The target is a discoidin domain-containing protein from Actinomycetes.

Target sequence: MLSRGRPATASSVENGGTPASAAFDGDGGTRWSSAFADPQWLQVDLGSTHSVSRARLVWETAYAAAYQLRASTDGSTWTTVYATTAGRGGTEEIGFAATPARYLRFYGTGRATVWGYSLWEMEVYGV

Starting binder sequence: QLEDLPGFTEEELREYKREFFEEFQRRFGKGDEAEFAEALHEFMVEIMERKGVTPEEFSKHRPELHEDFREEFRRRRRQ

Predicted starting complex, target first:
């Protein structure tokens, strides 16, 4: 796992109790939650460029119906490594072609609920 | 706590939980995590509509409710 305890940022937070860092702390009782709008994003800084190939998303009730995972080495130029319009919440295991990344971004384009996007955990894997 | 939700008593919340799992079991049997997440979302929307609670009001208690229902779901799957 490349993402545990790494710095995180987000487009928004629902409140001060749901920060971006809560999706990367390994505590299944803390969550990131966004504002109730589209689009929204959450990203992690892995500290250096890795070969990223898999993510595990643990959704709270406020899950994504449509979203992308995007990779970047510089935090400015992004490559989409995964996209779906059929998100189902729960625990989603996502494999994709190994891609150089220092940053991995969840990019929500379609909320499944009346709320925003909310993740108990976003785990990033690779070498 | 769940009993802190506006317009909900502890008894009502226990009854909602029983209602949810009777219907969930009828539709999906043990079900999987994705079926549970979708079904619970639909049920939470129904509860908000029945009780006249706004998404903002419900949101502050949403994760506690979700985890309580999820613990029961996982307990039933282990049986």
């Amino acid at each position: 796992m490349l993402s545990r305890g790494r710095p995180a940022t987000a487009s928004s937070v629902e409140n001060g109790g749901t920060p971006a860092s809560a999706a990367f702390d390994g505590d299944g009782g803390t969550r990131w939650s966004s504002a109730f709008a589209d689009p929204q994003w959450l990203q992690v800084d892995l500290g250096s460029t890795h070969s990223v190939s898999r993510a595990r998303l643990v959704w709270e009730t406020a899950y994504a119906a449509a979203y992308q995972l995007r990779a970047s080495t510089d935090g400015s130029t992004w490559t989409t490594v995964y996209a779906t319009t059929a998100g189902r919440g729960g625990t989603e295991e996502i494999g994709f072609a190994a891609t150089p990344a220092r940053y991995l971004r969840f990019y929500g384009t379609g909320r499944a609920t009346v709320w925003g996007y909310s993740l108990w955990e976003m785990e990033v894997y690779g070498v | 706590q769940l009993e802190d939700l506006p317009g909900f008593t502890e008894e009502e919340l226990r009854e909602y939980k029983r209602e949810f799992f009777e219907e969930f079991q009828r539709r999906f049997g043990k079900g999987d995590e994705a079926e549970f997440a979708e079904a619970l979302h639909e049920f939470m929307v129904e509860i908000m509509e029945r009780k006249g609670v706004t998404p903002e009001e419900f949101s502050k208690h949403r994760p506690e409710l979700h985890e309580d229902f999820r613990e029961e779901f996982r307990r039933r799957r282990r049986q």

All structures and effects on binding described here are computed predictions, and none has been measured.

## Variant 1: R62K, H66L and E67A

These swaps lie in the binder's third helix. Arg62 forms salt bridges with the target's Glu14 and Glu60, hydrogen-bonds to its Ser33 and rests against its Thr61 and Trp115. The binder's His66 touches target Glu60, and its Glu67 grazes target Trp120.

Applied to the starting design, the swaps are predicted to disfavor binding. No reliable bound arrangement emerges. Lysine keeps arginine's charge but lacks its broad hydrogen-bonding head, a plausible cost, although either companion swap could be responsible.

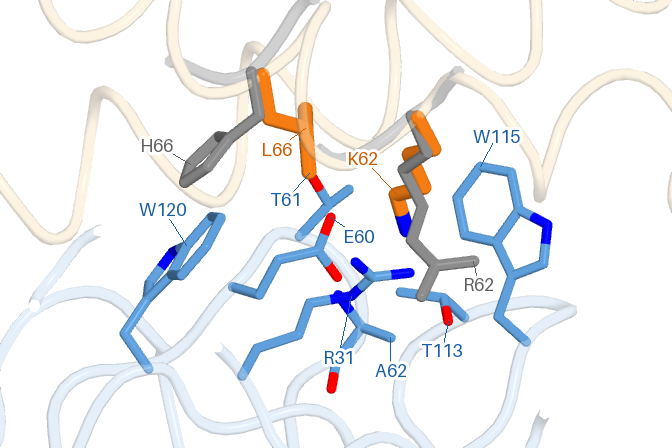
R62K and H66L near target Arg31, Glu60 and Trp115, overlaid on the earlier pose, with old side chains gray, new ones orange and target residues blue. Each close-up shows one of several predicted models, with close polar atoms joined by dashes; the text counts only contacts that most of the models share.

## Variant 2: A37N, H41L and H66T

In the binder's second helix, Ala37 touches the target's Gly89, and His41 lies against its Thr61 and Thr113. Binder His66 contacts target Glu60.

When these swaps are applied, predicted contact with the target strengthens, and the variant becomes the running best. Thr66 hydrogen-bonds to target Thr61, Leu41 adds contact with target Tyr63, and Asn37 brushes target Arg88 and Gly90. Binder Met44 loses touch with target Thr61. The new hydrogen bond may explain the gain, but no swap is isolated.

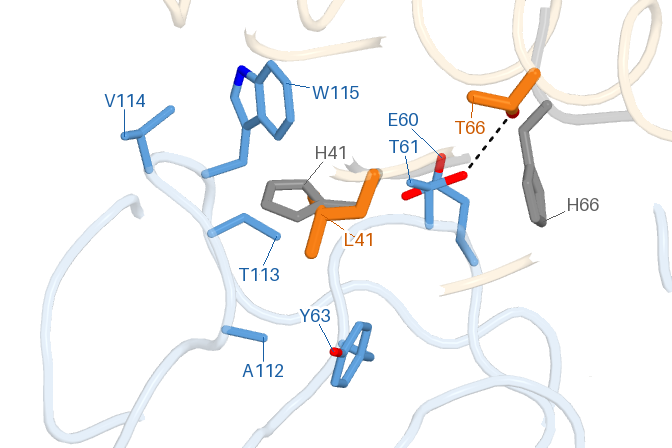
H41L and H66T with target Glu60, Thr61, Tyr63 and Thr113.

## Variant 3: E38H, M44Q and P63T

The binder's Glu38 forms a salt bridge with target Arg88, and its Met44 skims target Trp115. In the third helix, Pro63 rests against the target's Arg31, Glu60 and Trp120.

This variant's affinity is estimated to be far lower than that of the running best. Its placement on the target is uncertain. Losing the salt bridge or putting a polar amide beside a tryptophan could be costly, but the three effects cannot be separated here.

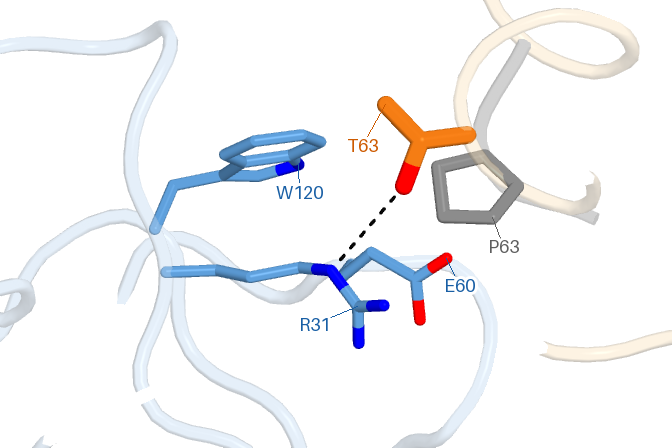
P63T with target Arg31, Glu60 and Trp120.

## Variant 4: L65F

Leu65, in the binder's third helix, makes no lasting contact with the target.

L65F is expected to improve binding and is carried forward. Phe65 also stays clear of the target. Elsewhere, binder Met44 settles against target Trp115 as binder Val45 leaves it, and Leu41 loses target Tyr63. The larger ring may adjust how the helices fit together, though the contacts offer no direct explanation.

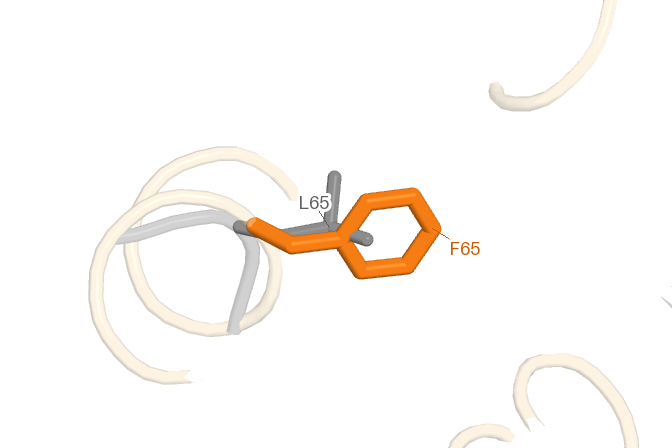
L65F, with no target residue near enough to be drawn.

## Variant 5: M44Y, S59I and T66K

Binder Met44 lies against target Trp115. The binder's Ser59 hydrogen-bonds to target Glu14 and touches target Phe36, while its Thr66 hydrogen-bonds to target Thr61.

Applied to the running best, these swaps are predicted to disfavor binding strongly. The complex cannot be placed with confidence. All three side chains grow and two hydrogen-bonding hydroxyls disappear, so crowding and lost polar contacts are both possible causes.

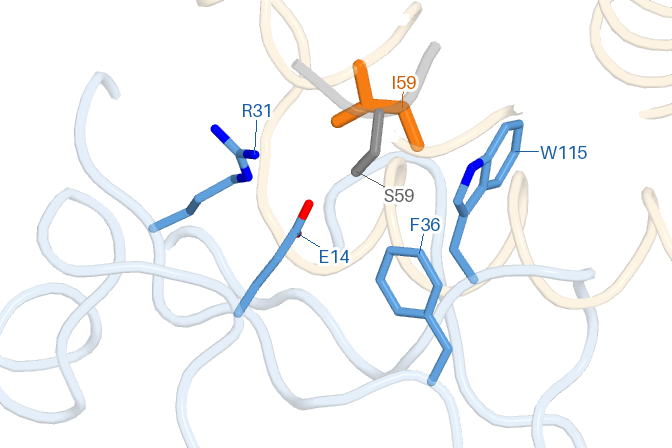
S59I near target Glu14 and Phe36, overlaid on the earlier pose.

## Variant 6: P63K

The binder's Pro63 now sits against Trp120, on a strand of the target.

When P63K is applied, modelled contact with the target weakens sharply. No dependable pose is found. A long, positively charged side chain probably fits poorly here, where the target's Arg31 places another positive charge nearby.

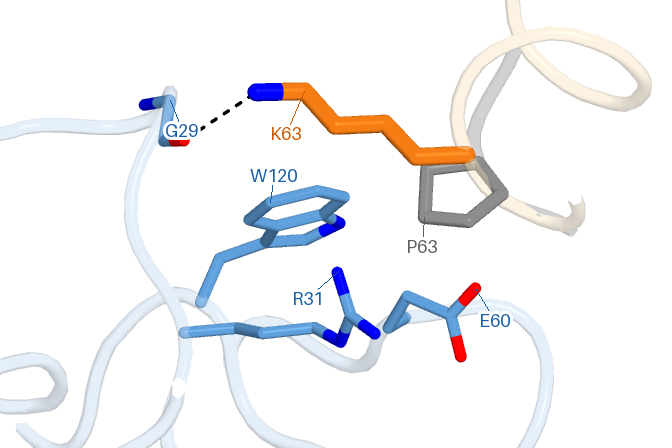
P63K with target Arg31, Glu60 and Trp120.

## Variant 7: R62H

In the running best, binder Arg62 pairs with target Glu60 and lies along target Thr61 and Trp115, close to the like charge of target Arg31.

The R62H variant's affinity is estimated to be much lower than that of the running best. The binder has no well-defined position on the target. Histidine is shorter and mostly neutral, so it probably cannot sustain the salt bridge, and any relief from repulsion by Arg31 seems insufficient to compensate.

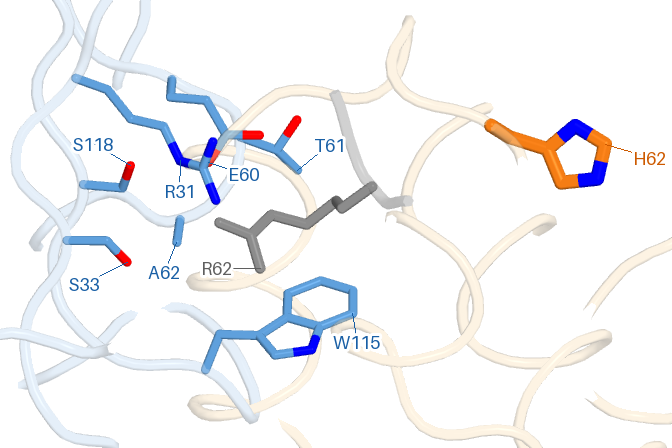
R62H near target Arg31, Glu60 and Trp115, overlaid on the earlier pose.

## Variant 8: M48V, P55D and S59Y

Binder Met48 touches target Trp115. Pro55, in the binder's third helix, rests on target Val114 and makes a backbone hydrogen bond to Trp115. Binder Ser59 contacts the target's Glu14 and Phe36.

The combination is expected to weaken binding greatly. It yields no trustworthy complex. Shortening the methionine and putting a charge beside Val114 could disrupt the nonpolar contacts around Trp115, while tyrosine may be too bulky to replace serine. Their separate contributions are unknown.

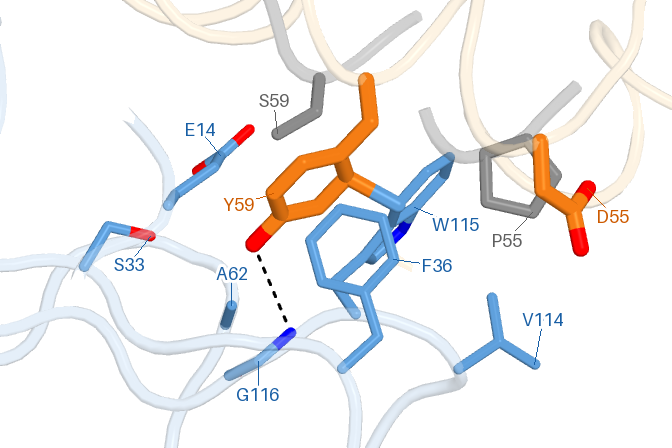
S59Y and P55D with target Glu14, Phe36, Val114 and Trp115.

## Variant 9: P63T

This swap, earlier part of a trio, now comes alone. It replaces the binder proline that touches target Trp120.

Applied to the running best, P63T is predicted to favor binding strongly, and it is kept. Thr63 preserves the Trp120 contact and adds hydrogen bonds to the target's Arg31 and Glu60. Next to it, binder Arg62 regains its bonds to target Glu14 and Ser33. Threonine appears to suit the site because it is compact, like proline, yet carries a hydroxyl that can serve either charge. The loss in variant 3 therefore probably involves E38H or M44Q, although that variant also lacks Phe65.

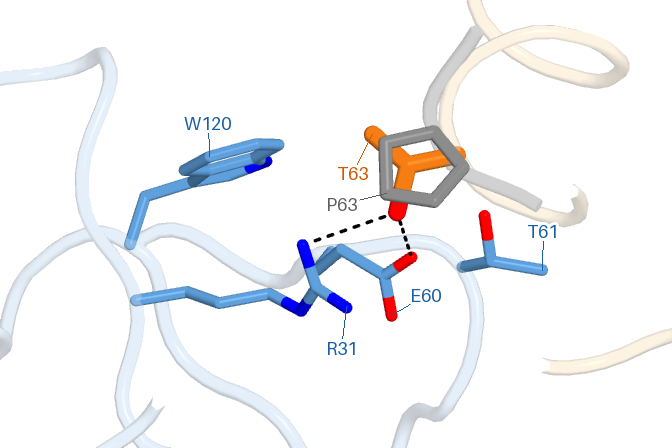
P63T with target Arg31, Glu60, Thr61 and Trp120.

## Variant 10: A34S, E56L and S59L

The binder's Ala34 touches target Arg88. Its Glu56 and Ser59 both lie against target Phe36, and Ser59 also hydrogen-bonds to target Glu14.

When these swaps are applied, predicted contact with the target weakens severely. No convincing bound pose remains. Leucine might seem a natural partner for Phe36, but it cannot hydrogen-bond to Glu14. Every replacement of Ser59 so far accompanies a large loss, always alongside other swaps, so the evidence for serine is only suggestive.

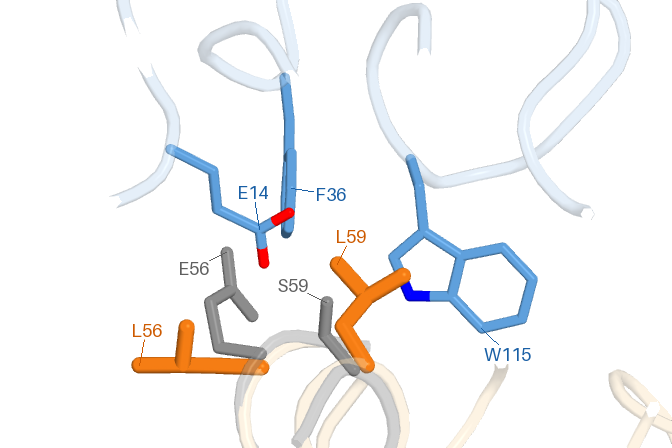
S59L and E56L near target Glu14, Phe36 and Trp115, overlaid on the earlier pose.

## Variant 11: L41H, K51R and T66S

Binder Leu41 touches target Thr113, and binder Thr66 hydrogen-bonds to target Thr61. Lys51, in the binder's second helix, has no stable target contact.

The variant's affinity is estimated to be higher than that of the running best, which it replaces. The restored His41 lies against the target's Thr113 and Trp115 and hydrogen-bonds to the backbone of its Val114. Ser66 keeps the bond to Thr61, and Arg51 remains out of contact. Histidine's ability both to pack and to hydrogen-bond is a likely contributor, though this variant does not isolate it.

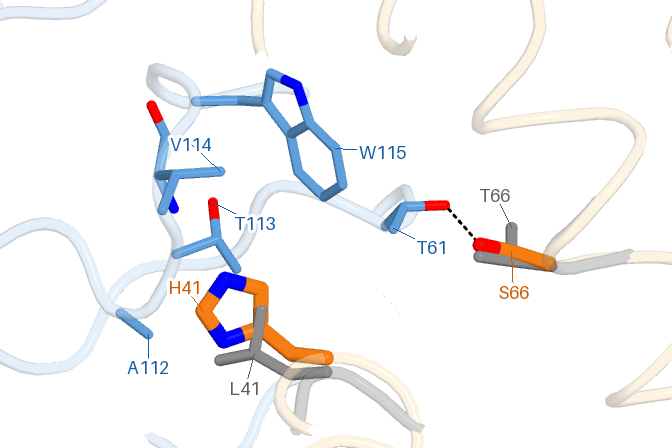
L41H and T66S with target Thr61, Thr113, Val114 and Trp115.

## Variant 12: E33S, A34S and R62Y

The binder's Glu33 grazes target Gly90, and its Ala34 touches target Arg88. Binder Arg62 bridges the target's Glu14 and Glu60 and hydrogen-bonds to its Ser33.

These swaps are expected to weaken binding substantially. The binder's placement becomes unreliable. Tyrosine cannot form salt bridges, making R62Y the leading suspect, although A34S also appears in the unfavorable variant 10.

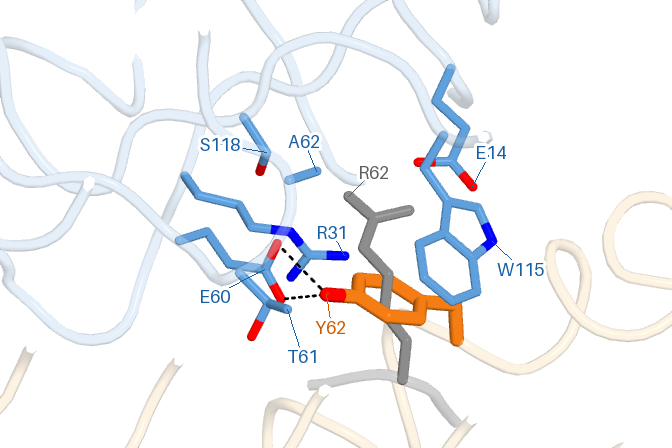
R62Y with target Glu14, Arg31, Glu60 and Trp115.

## Variant 13: V45Q

Val45, in the binder's second helix, only just reaches target Val114.

Applied to the running best, V45Q is predicted to be binding-neutral, and it is not kept. Gln45 makes fuller contact with Val114, but its amide gains no hydrogen bond to the target, which may be why the extra contact brings no clear benefit.

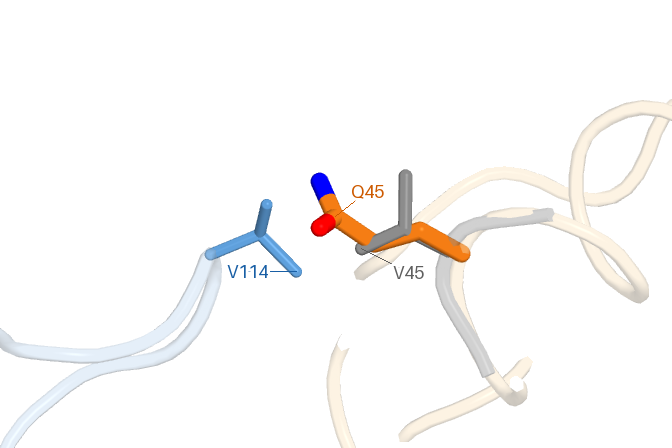
V45Q with target Val114.

## Variant 14: R62H

This swap returns in a binder that now carries Thr63. Here binder Arg62 engages the target's Glu14 and Ser33 as well as its Glu60, Thr61 and Trp115.

When R62H is applied, computed contact with the target weakens drastically. The binder shifts position, and His62 holds no consistent target contact. The same result in two backgrounds suggests that arginine's reach and charge anchor this helix.

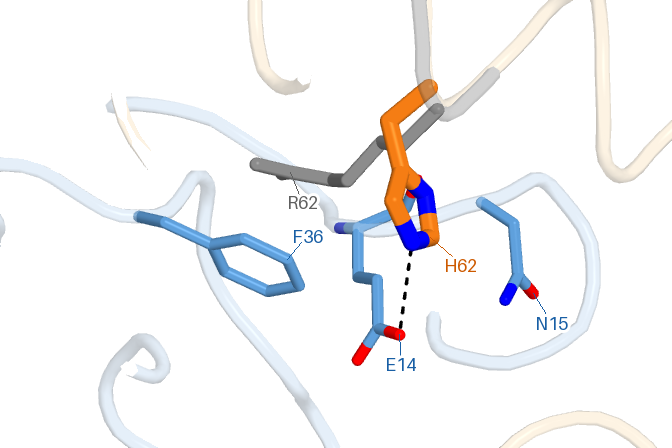
R62H with target Glu14, Asn15 and Phe36, the old binder overlaid on the new pose.

## Variant 15: E35H

Glu35, in the binder's second helix, makes only glancing contact with target Arg88.

The E35H variant's affinity is estimated to be close to that of the running best, which stays in place. His35 has no persistent target contact. The glutamate is apparently too peripheral for its opposite charge to matter much.

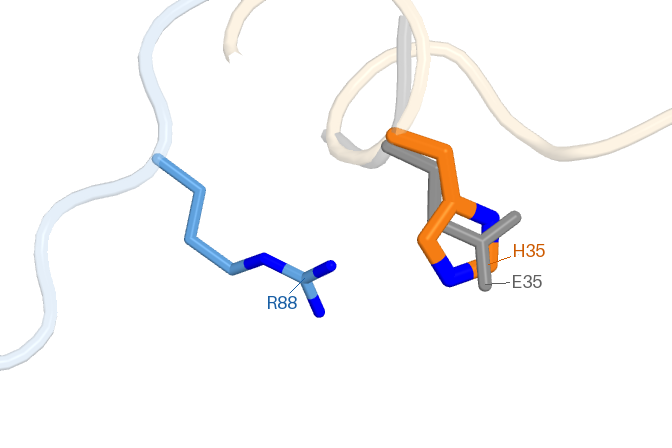
E35H with target Arg88.

## Variant 16: H41G

Binder His41 fits against the target's Thr113 and Trp115 and hydrogen-bonds to the backbone of its Val114.

H41G is expected to weaken binding markedly. Gly41 barely reaches target Thr61 and Trp115. Hydrogen bonds also vanish between binder Asn37 and the target's Arg88 backbone, and between binder Thr63 and target Glu60. New contacts from binder Glu33 to target Gly90 and Thr91 do not compensate. Glycine probably leaves a gap and may destabilize the helix, whereas histidine and leucine both supply bulk.

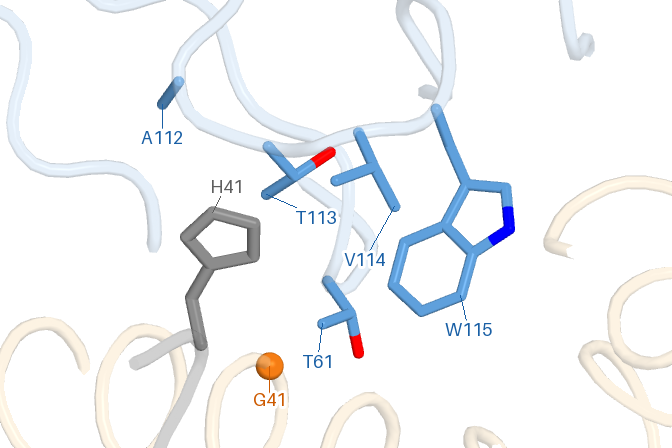
H41G with target Thr61, Thr113, Val114 and Trp115.

## The final design

The overall best is variant 11, which differs from the start by A37N, K51R, P63T, L65F and H66S. Its interface is modelled with confidence, and its predicted binding is far stronger than the starting design's.

Final sequence: QLEDLPGFTEEELREYKREFFEEFQRRFGKGDEAEFNEALHEFMVEIMERRGVTPEEFSKHRTEFSEDFREEFRRRRRQ

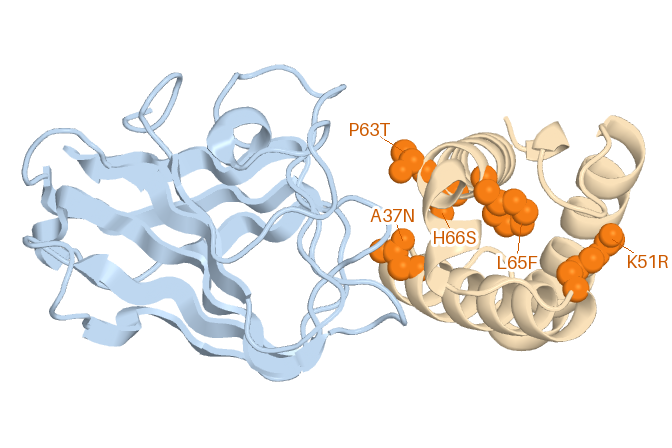
The final complex, with the target pale blue, the binder pale orange and side chains that differ from the start as orange spheres.

The predictions favor a binder whose second and third helices cover the target's loops with a mixture of polar and nonpolar contacts. The clearest preferences are for arginine at binder position 62, spanning target Glu14 and Glu60, and threonine at 63, hydrogen-bonding to Glu60 while touching target Trp120. Position 41 needs a side chain that fills the space beside target Thr113, with histidine adding a backbone hydrogen bond.

Less directly, the predictions support small hydroxyl residues at binder positions 59 and 66, facing target Glu14 and Thr61 respectively. They also support retaining the binder's nonpolar Met44, Met48, Pro55 and Phe58 around target Trp115, although none of these is tested alone. Phe65 appears to help indirectly, while positions 35 and 45 tolerate the swaps tried. The changes to avoid are replacing Arg62, placing lysine at 63, reducing position 41 to glycine and, more tentatively, putting bulky side chains at 59.